# Substitutions in a minibinder against an acyl carrier protein

The starting design is a 70-residue minibinder that rests its third and fourth helices against an acyl carrier protein from Hyphomicrobiales.

Target sequence: MQLYDVVAGVLKIDPSDLCEQSNALNTPNWDSLRHIELMLAVETTFGANFSMAEMVSMQDLGDMRKLLEVKGVKFDDSEPIRLSA

Starting binder sequence: PSYDDELDEIERLRPDSPEIKRQIEILRRIRPRNEPIGIAFLRIVKRSGSKRRVEMFLKLGIMKILRDNQ

Folding the sequences together gives this model.
């Protein structure tokens, strides 16, 4: 399961437009409602649970990936991780 | 501003919503253990702009506080 695909699905954009630095300030359609929606979609997809603190402190997709790894999520080895778009 | 100040402001911005009023009353009681985190969350809620979005975010906040306080 690829993180960019889940997030792009919620934001209704192409997953190739996402990178580890993607955030609410630099990514189309990433408003406050979509921020909460994508956090919930990620929880459901990867079987994780985000605390309130984790939701409000999430800065970019790289931070989200690291947090999911700490929670025991294993990402697809084939996912093309991009440091910048 | 304090956690209670943020709740007061959300209620003031949406005075015609009985659901938001009910949610604010719950949030005054069940308060997050880390109030600065609660303040940050309420500021996100305040920026959402629509009554429906505020109601959805406050519901989520209540659910997360209840889970975090377990």
């Amino acid at each position: 399961m690829q993180l960019y695909d889940v997030v792009a699905g919620v934001l209704k954009i192409d997953p190739s437009d996402l990178c580890e630095q993607s955030n609410a300030l630099n990514t189309p359609n990433w408003d406050s409602l979509r921020h909460i929606e994508l956090m919930l979609a990620v929880e459901t997809t990867f079987g994780a649970n985000f605390s309130m603190a984790e939701m409000v402190s999430m800065q970019d997709l790289g931070d989200m990936r690291k947090l999911l790894e700490v929670k025991g999520v294993k990402f697809d080895d084939s996912e093309p991780i991009r440091l910048s778009a | 501003p304090s956690y209670d100040d943020e709740l007061d402001e959300i209620e003031r911005l949406r005075p015609d919503s009985p659901e938001i009023k009910r949610q604010i009353e719950i949030l005054r009681r069940i308060r997050p253990r880390n109030e600065p985190i609660g303040i940050a969350f309420l500021r996100i809620v305040k920026r959402s702009g629509s009554k429906r979005r505020v109601e959805m975010f406050l519901k989520l906040g209540i659910m997360k506080i209840l889970r975090d306080n377990q």

All structures and effects on binding described here come from computation, not from experiment.

From helix 3, the binder's Ile37, Phe41 and Ile44 cover a hydrophobic patch formed by the target's Met52, Ala53 and Val56. From helix 4, its Arg53, Phe57 and Leu60 lie along the target's Leu33, Ile36 and Leu40. Farther along, the binder's Lys64, Arg67 and Asp68 make polar contacts around the target loop that runs from Asn49 to Ser51.

Each trial alters the template, meaning the best design up to that point, and is compared with it. Substitutions are always in the binder.

## Trial 1: F41L/R53M

Phe41 rests on the target's Met52 and Val56, and Arg53 lies against target Leu33. With leucine and methionine in their places, predicted affinity decreases. The variant cannot be placed reliably, so its contacts are unknown. Leucine may fill less of the hydrophobic patch than the ring does, although either substitution could be responsible.

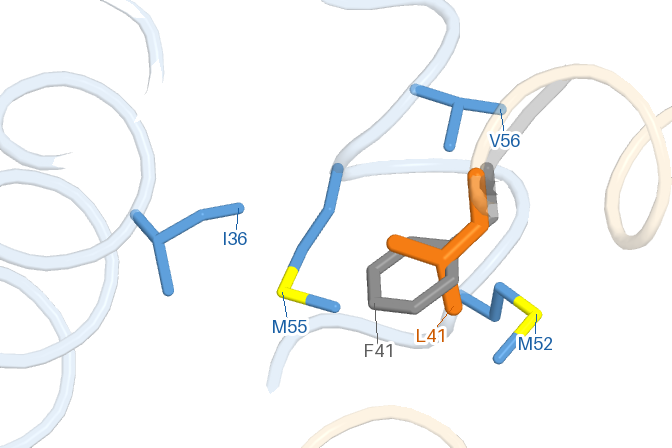
F41L overlaid on the template's pose near target Ile36, Met52, Met55 and Val56, with the old side chain gray, the new one orange and target residues blue. Dashes in these pictures mark polar contacts in a single prediction; the text counts only contacts that most of the models share.

## Trial 2: I44M/K64Q

Ile44 touches target Val56. Lys64 forms a salt bridge with the target's Glu43, hydrogen-bonds to its Asn49 and Phe50 backbone, and lies against its Met52 and Met55. The pair is predicted to weaken binding, and no dependable pose emerges. Glutamine is shorter than lysine and uncharged, so loss of the salt bridge is a plausible cause.

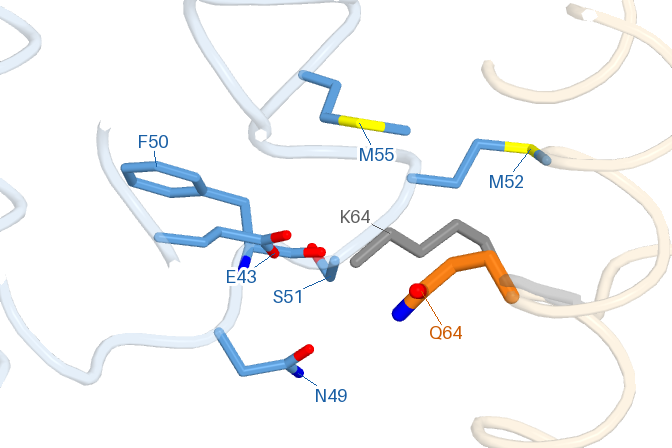
K64Q overlaid on the template's pose, with target Glu43, Asn49, Phe50, Met52 and Met55.

## Trial 3: I37L/F57V

Ile37 sits on the target's Met52, Ala53 and Val56, while Phe57 covers its Ser32, Leu33 and Ile36. The variant scores below the template, and its placement is uncertain. Both positions stay hydrophobic, so shape may be the issue: leucine branches farther from the backbone than isoleucine, and valine has much less reach than phenylalanine.

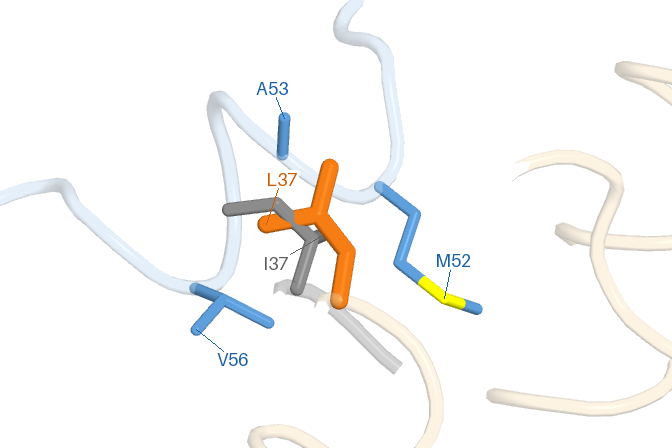
I37L beside target Met52, Ala53 and Val56.

## Trial 4: A40L/D68L

Ala40 only grazes target Val56. Asp68 touches target Ser51 and hydrogen-bonds to the backbone of target Met52. With leucine at both positions, the modelled interaction gets weaker. There is no trustworthy pose to inspect, but a leucine side chain cannot make aspartate's hydrogen bond, and it may also be too bulky at position 40.

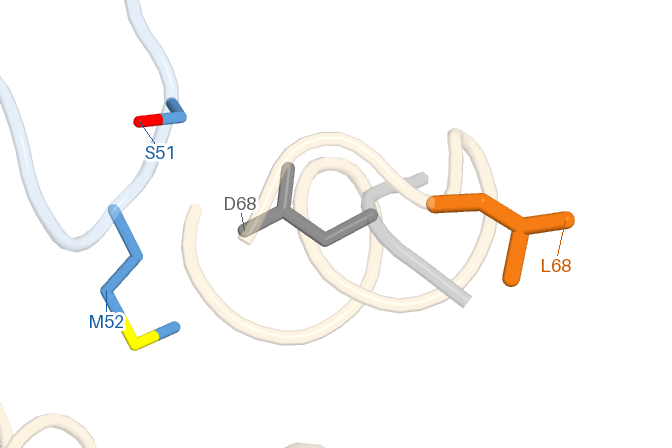
D68L beside target Ser51 and Met52.

## Trial 5: R53E/F57L

Arg53 and Phe57 both touch target Leu33, and the ring also reaches the target's Ser32 and Ile36. Predicted affinity increases, and this variant becomes the template.

Glu53 keeps the contact with target Leu33. Leu57 holds the target's Leu33 and Ile36 but leaves its Ser32, which now forms a hydrogen bond with the binder's Arg47. The smaller side chain may let this end settle more closely, and removing arginine could also help. Evidently position 57 need not be aromatic.

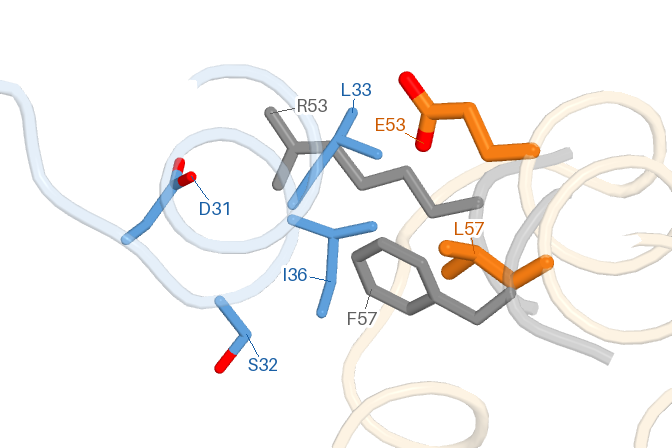
R53E and F57L with target Asp31, Ser32, Leu33 and Ile36.

## Trial 6: F41W/S48V

Phe41 contacts the target's Met52 and Val56, whereas Ser48, in the loop after helix 3, has no lasting contact with the target. The modelled interaction gets much stronger, and both substitutions are carried forward.

Trp41 keeps the old partners and extends to the target's Ile36 and Met55, and Val48 meets target Leu33. Meanwhile, Leu57 leaves target Leu33 and Leu60 leaves target Met55. The broad indole ring and the new valine probably bury more hydrophobic surface, though their shares of the gain cannot be separated.

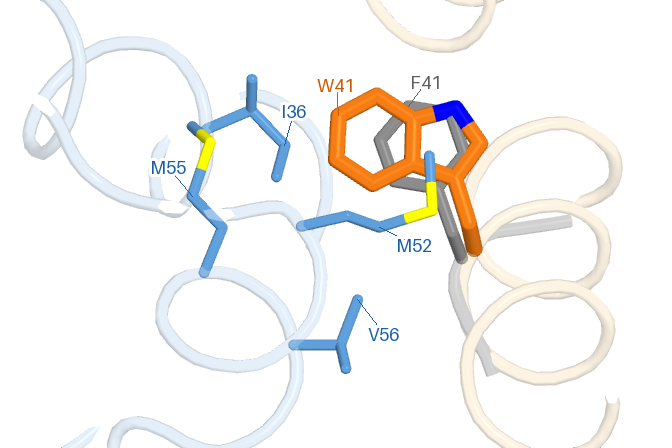
F41W with target Ile36, Met52, Met55 and Val56.

## Trial 7: R47P/R67L

Arg47 hydrogen-bonds to target Ser32, and Arg67 both touches and hydrogen-bonds to target Asn49. Predicted affinity decreases sharply, with no reliable binding pose. Neither new side chain can form a hydrogen bond. Proline also lacks a backbone NH and may distort the end of helix 3, just ahead of the binder's Val48.

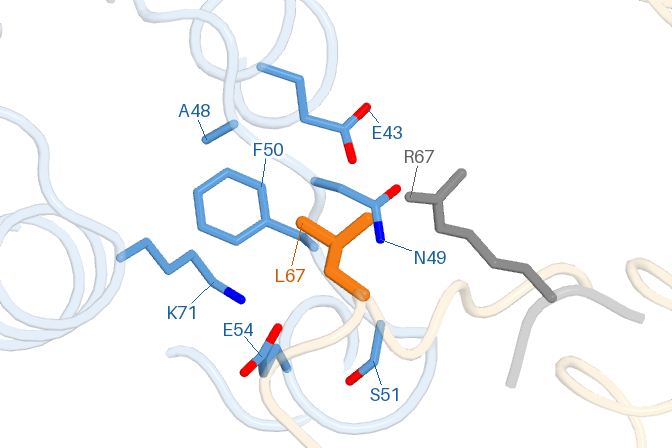
R67L overlaid on the template's pose, with target Glu43, Asn49, Phe50, Ser51 and Glu54.

## Trial 8: P36A/E53N

The binder's Pro36, in helix 3, makes no persistent target contact, and Glu53 lies against target Leu33. The variant is superior by the score and takes over as the template.

Ala36 also stays off the target, and Asn53 still touches target Leu33, so the contacts do not explain the gain. Alanine may suit the helix better, or a neutral side chain may be easier to accommodate beside a leucine.

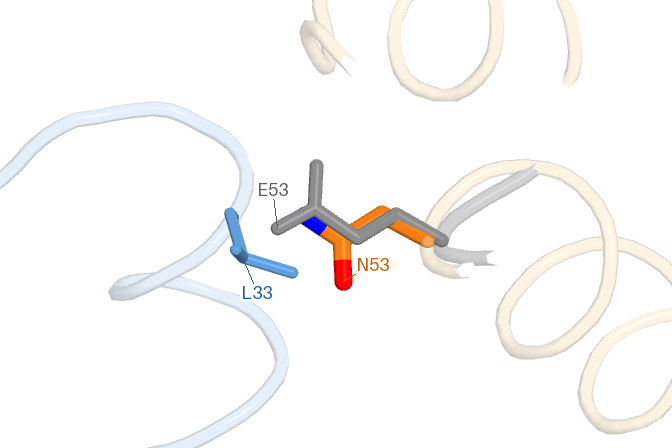
E53N beside target Leu33.

## Trial 9: M56Q/G61Y

The binder's Met56 brushes target Leu33, and Gly61 is in marginal contact with target Met52. These substitutions are predicted to weaken binding greatly.

Gln56 only skims the target's Leu33 and Glu37. Tyr61 now presses against target Met52, which also gains a contact with the binder's Pro32 and a backbone hydrogen bond with Trp41, and Leu57 regains target Leu33. However, Ile37 and Ala40 lose target Val56, and Ile44 loses target Ile36. A ring in place of glycine may push helix 3 out of position.

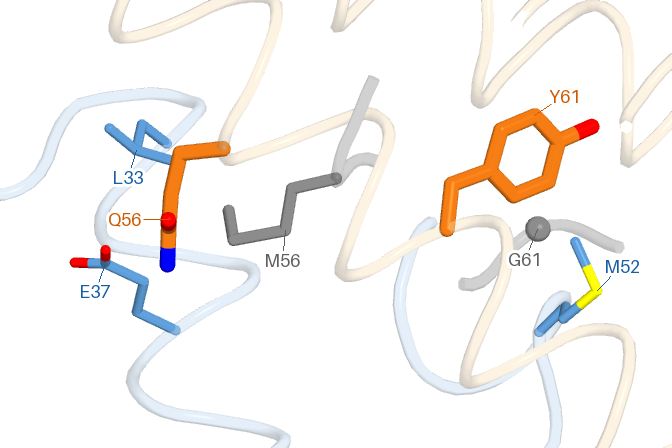
M56Q and G61Y with target Leu33, Glu37 and Met52.

## Trial 10: I37L/I65G

Ile37 covers the target's Met52, Ala53 and Val56, and Ile65 also leans on that methionine. The variant scores far below the template and cannot be positioned with confidence. Glycine removes a hydrophobic side chain and tends to destabilize helices, while leucine at position 37 may again be a poor fit.

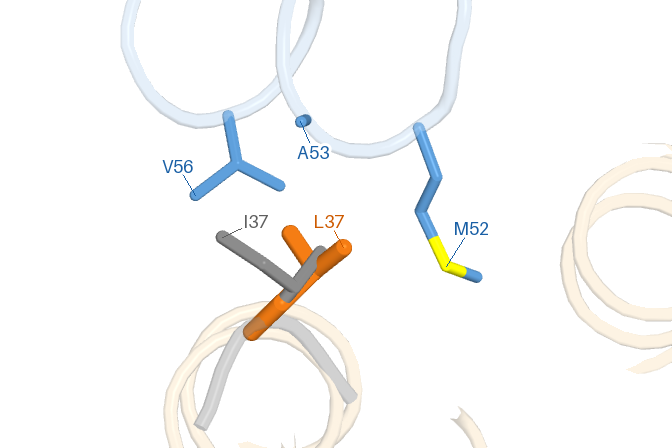
I37L with target Met52, Ala53 and Val56.

## Trial 11: I37V/L60Q

Ile37 spans the target's Met52, Ala53 and Val56, and Leu60 meets target Leu40. Predicted affinity is essentially unchanged, so the template stays.

Val37 retains the target's Met52 and Ala53 but not its Val56, and Gln60 still reaches target Leu40. Ile44 picks up target Ser32, and Leu57 picks up target Leu33. Valine preserves isoleucine's branching next to the backbone, which may be why it is tolerated. Position 60 seems to accept a polar side chain, unless opposing effects cancel.

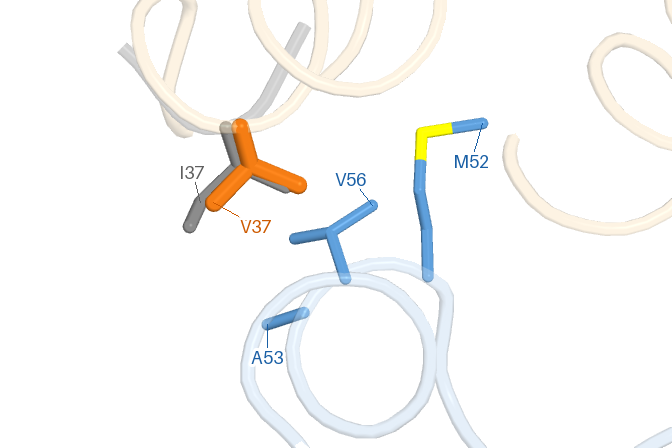
I37V with target Met52, Ala53 and Val56.

## Trial 12: W41F/N53R

Trp41 contacts the target's Ile36, Met52, Met55 and Val56, and Asn53 touches its Leu33. On restoring the starting residues at both positions, the modelled interaction gets much weaker.

Phe41 no longer reaches the target's Ile36 or Met55. Arg53 keeps target Leu33, and Ile44 gains target Ser32. The lost coverage suggests that tryptophan matters, and shows that Val48 does not preserve the score alone, though the returning arginine may contribute to the drop.

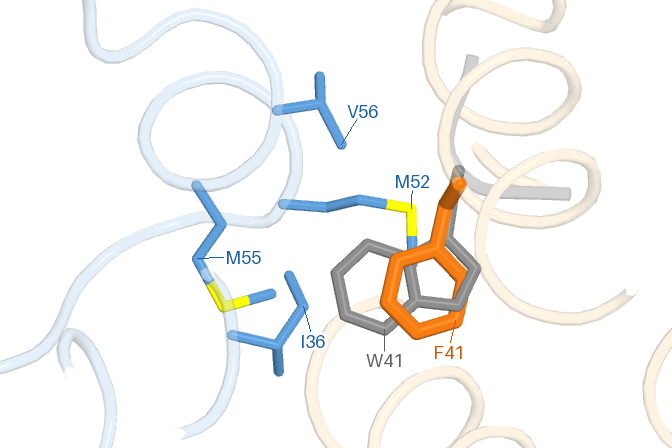
W41F with target Ile36, Met52, Met55 and Val56.

## Trial 13: I37A/L60F

Ile37 lies over the target's Met52, Ala53 and Val56, with Leu60 against its Leu40. This variant is inferior by the score.

Ala37 falls short of target Val56, and Phe60 stays on target Leu40 without finding new partners. Asn53 loses target Leu33, while Leu57 gains it and Ile44 gains target Ser32. Valine also gave up that Val56 contact with no net cost, so the likelier causes are alanine's thinner coverage of the remaining patch or crowding by the new ring.

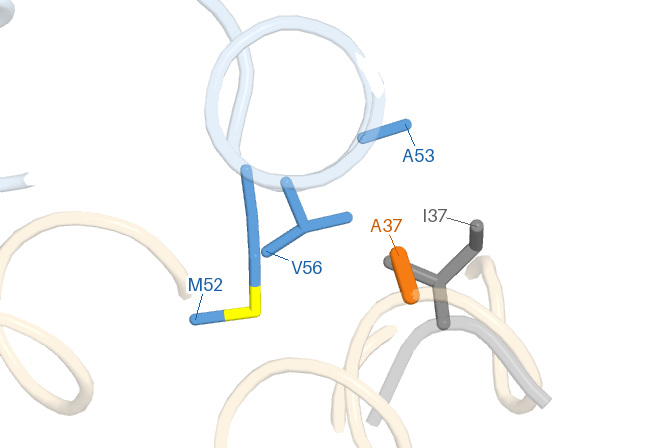
I37A with target Met52, Ala53 and Val56.

## Trial 14: A40F/G61L

In this template Ala40 rests on target Val56, and Gly61 just brushes target Met52. Predicted affinity decreases steeply.

Phe40 finds no stable partner on the target. Leu61 contacts target Met52, but Ile44 loses target Ile36, and both Val48 and Asn53 lose target Leu33. Added bulk at these positions probably shifts the binder enough to lift its far end away.

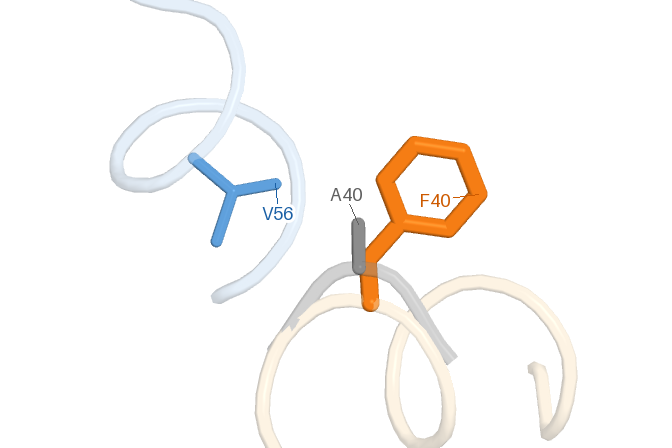
A40F beside target Val56.

## Trial 15: I37L/L57K

Ile37 touches the target's Met52, Ala53 and Val56, and Leu57 sits against its Ile36. The variant scores well below the template and yields no credible pose. Lysine brings a charge to a hydrophobic contact, which is likely to be costly. Leucine at position 37 has also accompanied a predicted loss each time, although always with a different partner.

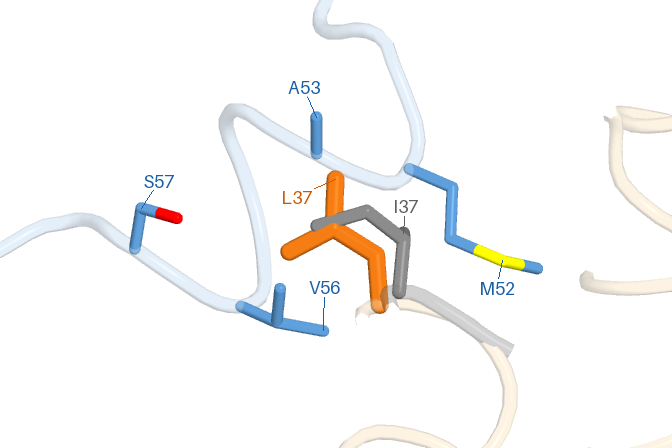
I37L overlaid on the template's pose, with target Met52, Ala53, Val56 and Ser57.

## Trial 16: M56A/R67I

The binder's Met56 is in slight contact with target Leu33, and Arg67 lies against target Asn49 and hydrogen-bonds to it. The pair is predicted to weaken binding considerably.

Neither Ala56 nor Ile67 keeps a consistent hold on the target. Losing the arginine's hydrogen bond is the most direct explanation and agrees with trial 7, but methionine could also be supporting the binder's own fold.

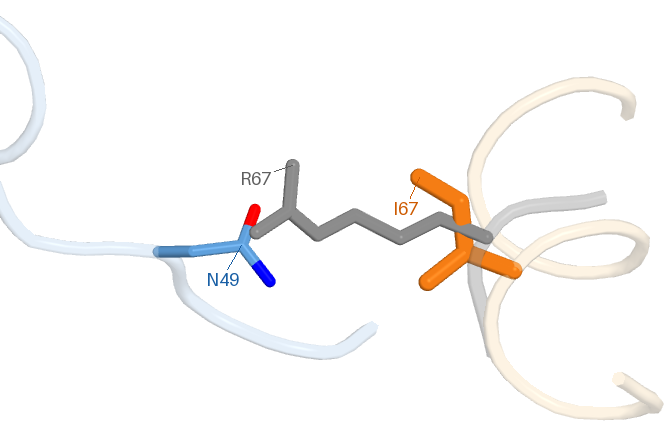
R67I beside target Asn49.

## Trial 17: I37F/A40F

Ile37 and Ala40 share target Val56, and the isoleucine also touches the target's Met52 and Ala53. With phenylalanine at both positions, the modelled interaction gets far weaker and the pose becomes uncertain. Rings about one helical turn apart probably crowd a surface that fits closely against smaller side chains.

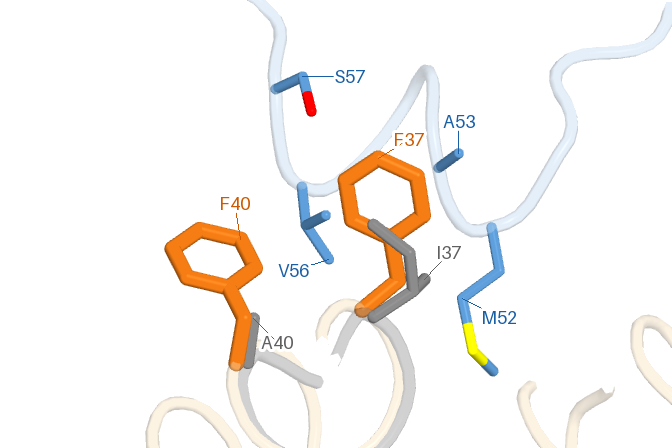
I37F and A40F overlaid on the template's pose, with target Met52, Ala53, Val56 and Ser57.

## Trial 18: G38A/I65V

Gly38 skims target Met52, and Ile65 rests against it. Predicted affinity decreases.

Ala38 and Val65 keep much the same contacts, and Ile44 gains target Ser32. Yet Lys64 loses target Met55, Arg67 loses its hydrogen bond to target Asn49, and Asp68 leaves target Ser51. Small changes around the target's methionine seem to move the end of helix 4 enough to disturb its polar contacts.

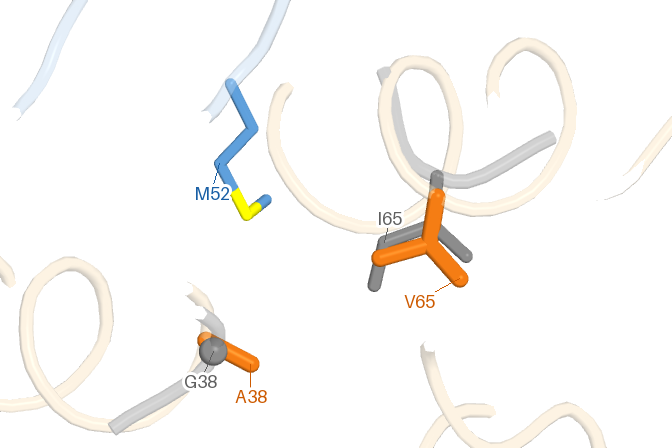
G38A and I65V beside target Met52.

## Trial 19: G61L/D68N

Gly61 lightly touches target Met52, while Asp68 hydrogen-bonds to that residue's backbone and contacts target Ser51. The variant is far inferior by the score.

Leu61 meets target Met52, but Ile65 loses it, Arg67 leaves target Asn49, and Asn68 has no enduring target contact. The binder's Asn69 instead hydrogen-bonds to the backbone of the target's Phe50 and Met52, and Ile44 gains target Ser32. The end of helix 4 appears to have slipped, perhaps displaced by leucine or released by the loss of aspartate's charge.

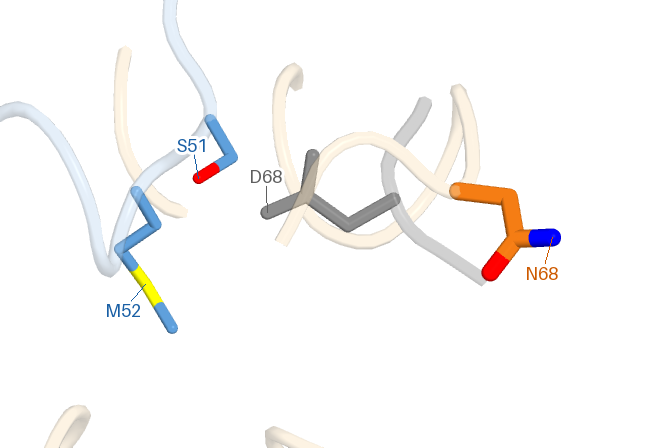
D68N beside target Ser51 and Met52.

## The final design

The best design overall comes from trial 8 and carries P36A/F41W/S48V/R53N/F57L. It scores far above the starting design, and its interface is modelled with confidence.

Final binder sequence: PSYDDELDEIERLRPDSPEIKRQIEILRRIRPRNEAIGIAWLRIVKRVGSKRNVEMLLKLGIMKILRDNQ

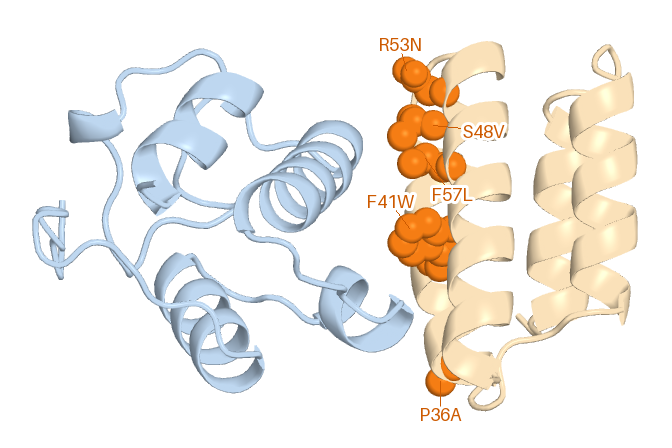
The whole final complex, with the target pale blue, the binder pale orange and the side chains that differ from the start as orange spheres.

## What this target wants from a binder

The predictions favor a closely fitted hydrophobic center with a polar anchor at one end. Because substitutions came in pairs, each preference for a single position is an inference.

At the center, they favor tryptophan at binder position 41, spanning the target's Ile36, Met52, Met55 and Val56. Around it belong isoleucine or valine at 37, alanine at 40, and isoleucine at 44 and 65. Toward the target's Leu33 and Ile36, they favor valine at 48, leucine at 57 and asparagine at 53, with Arg47 beside target Ser32. Position 60, facing target Leu40, appears to accept leucine or glutamine.

The favored anchor is the binder's Lys64, Arg67 and Asp68. Lysine pairs with target Glu43, and together these residues hydrogen-bond to the target's Asn49 and to its backbone at Phe50 and Met52. Every variant that replaces one of them scores lower.

The predictions argue against bulky side chains at binder positions 40 and 61, leucine or phenylalanine at 37, lysine at 57, and proline at 47 or glycine at 65. Position 61 is especially instructive: each replacement for glycine makes firmer contact with target Met52, yet contacts elsewhere are lost and predicted affinity falls. A new contact appears worthwhile only when the rest of the interface can stay seated.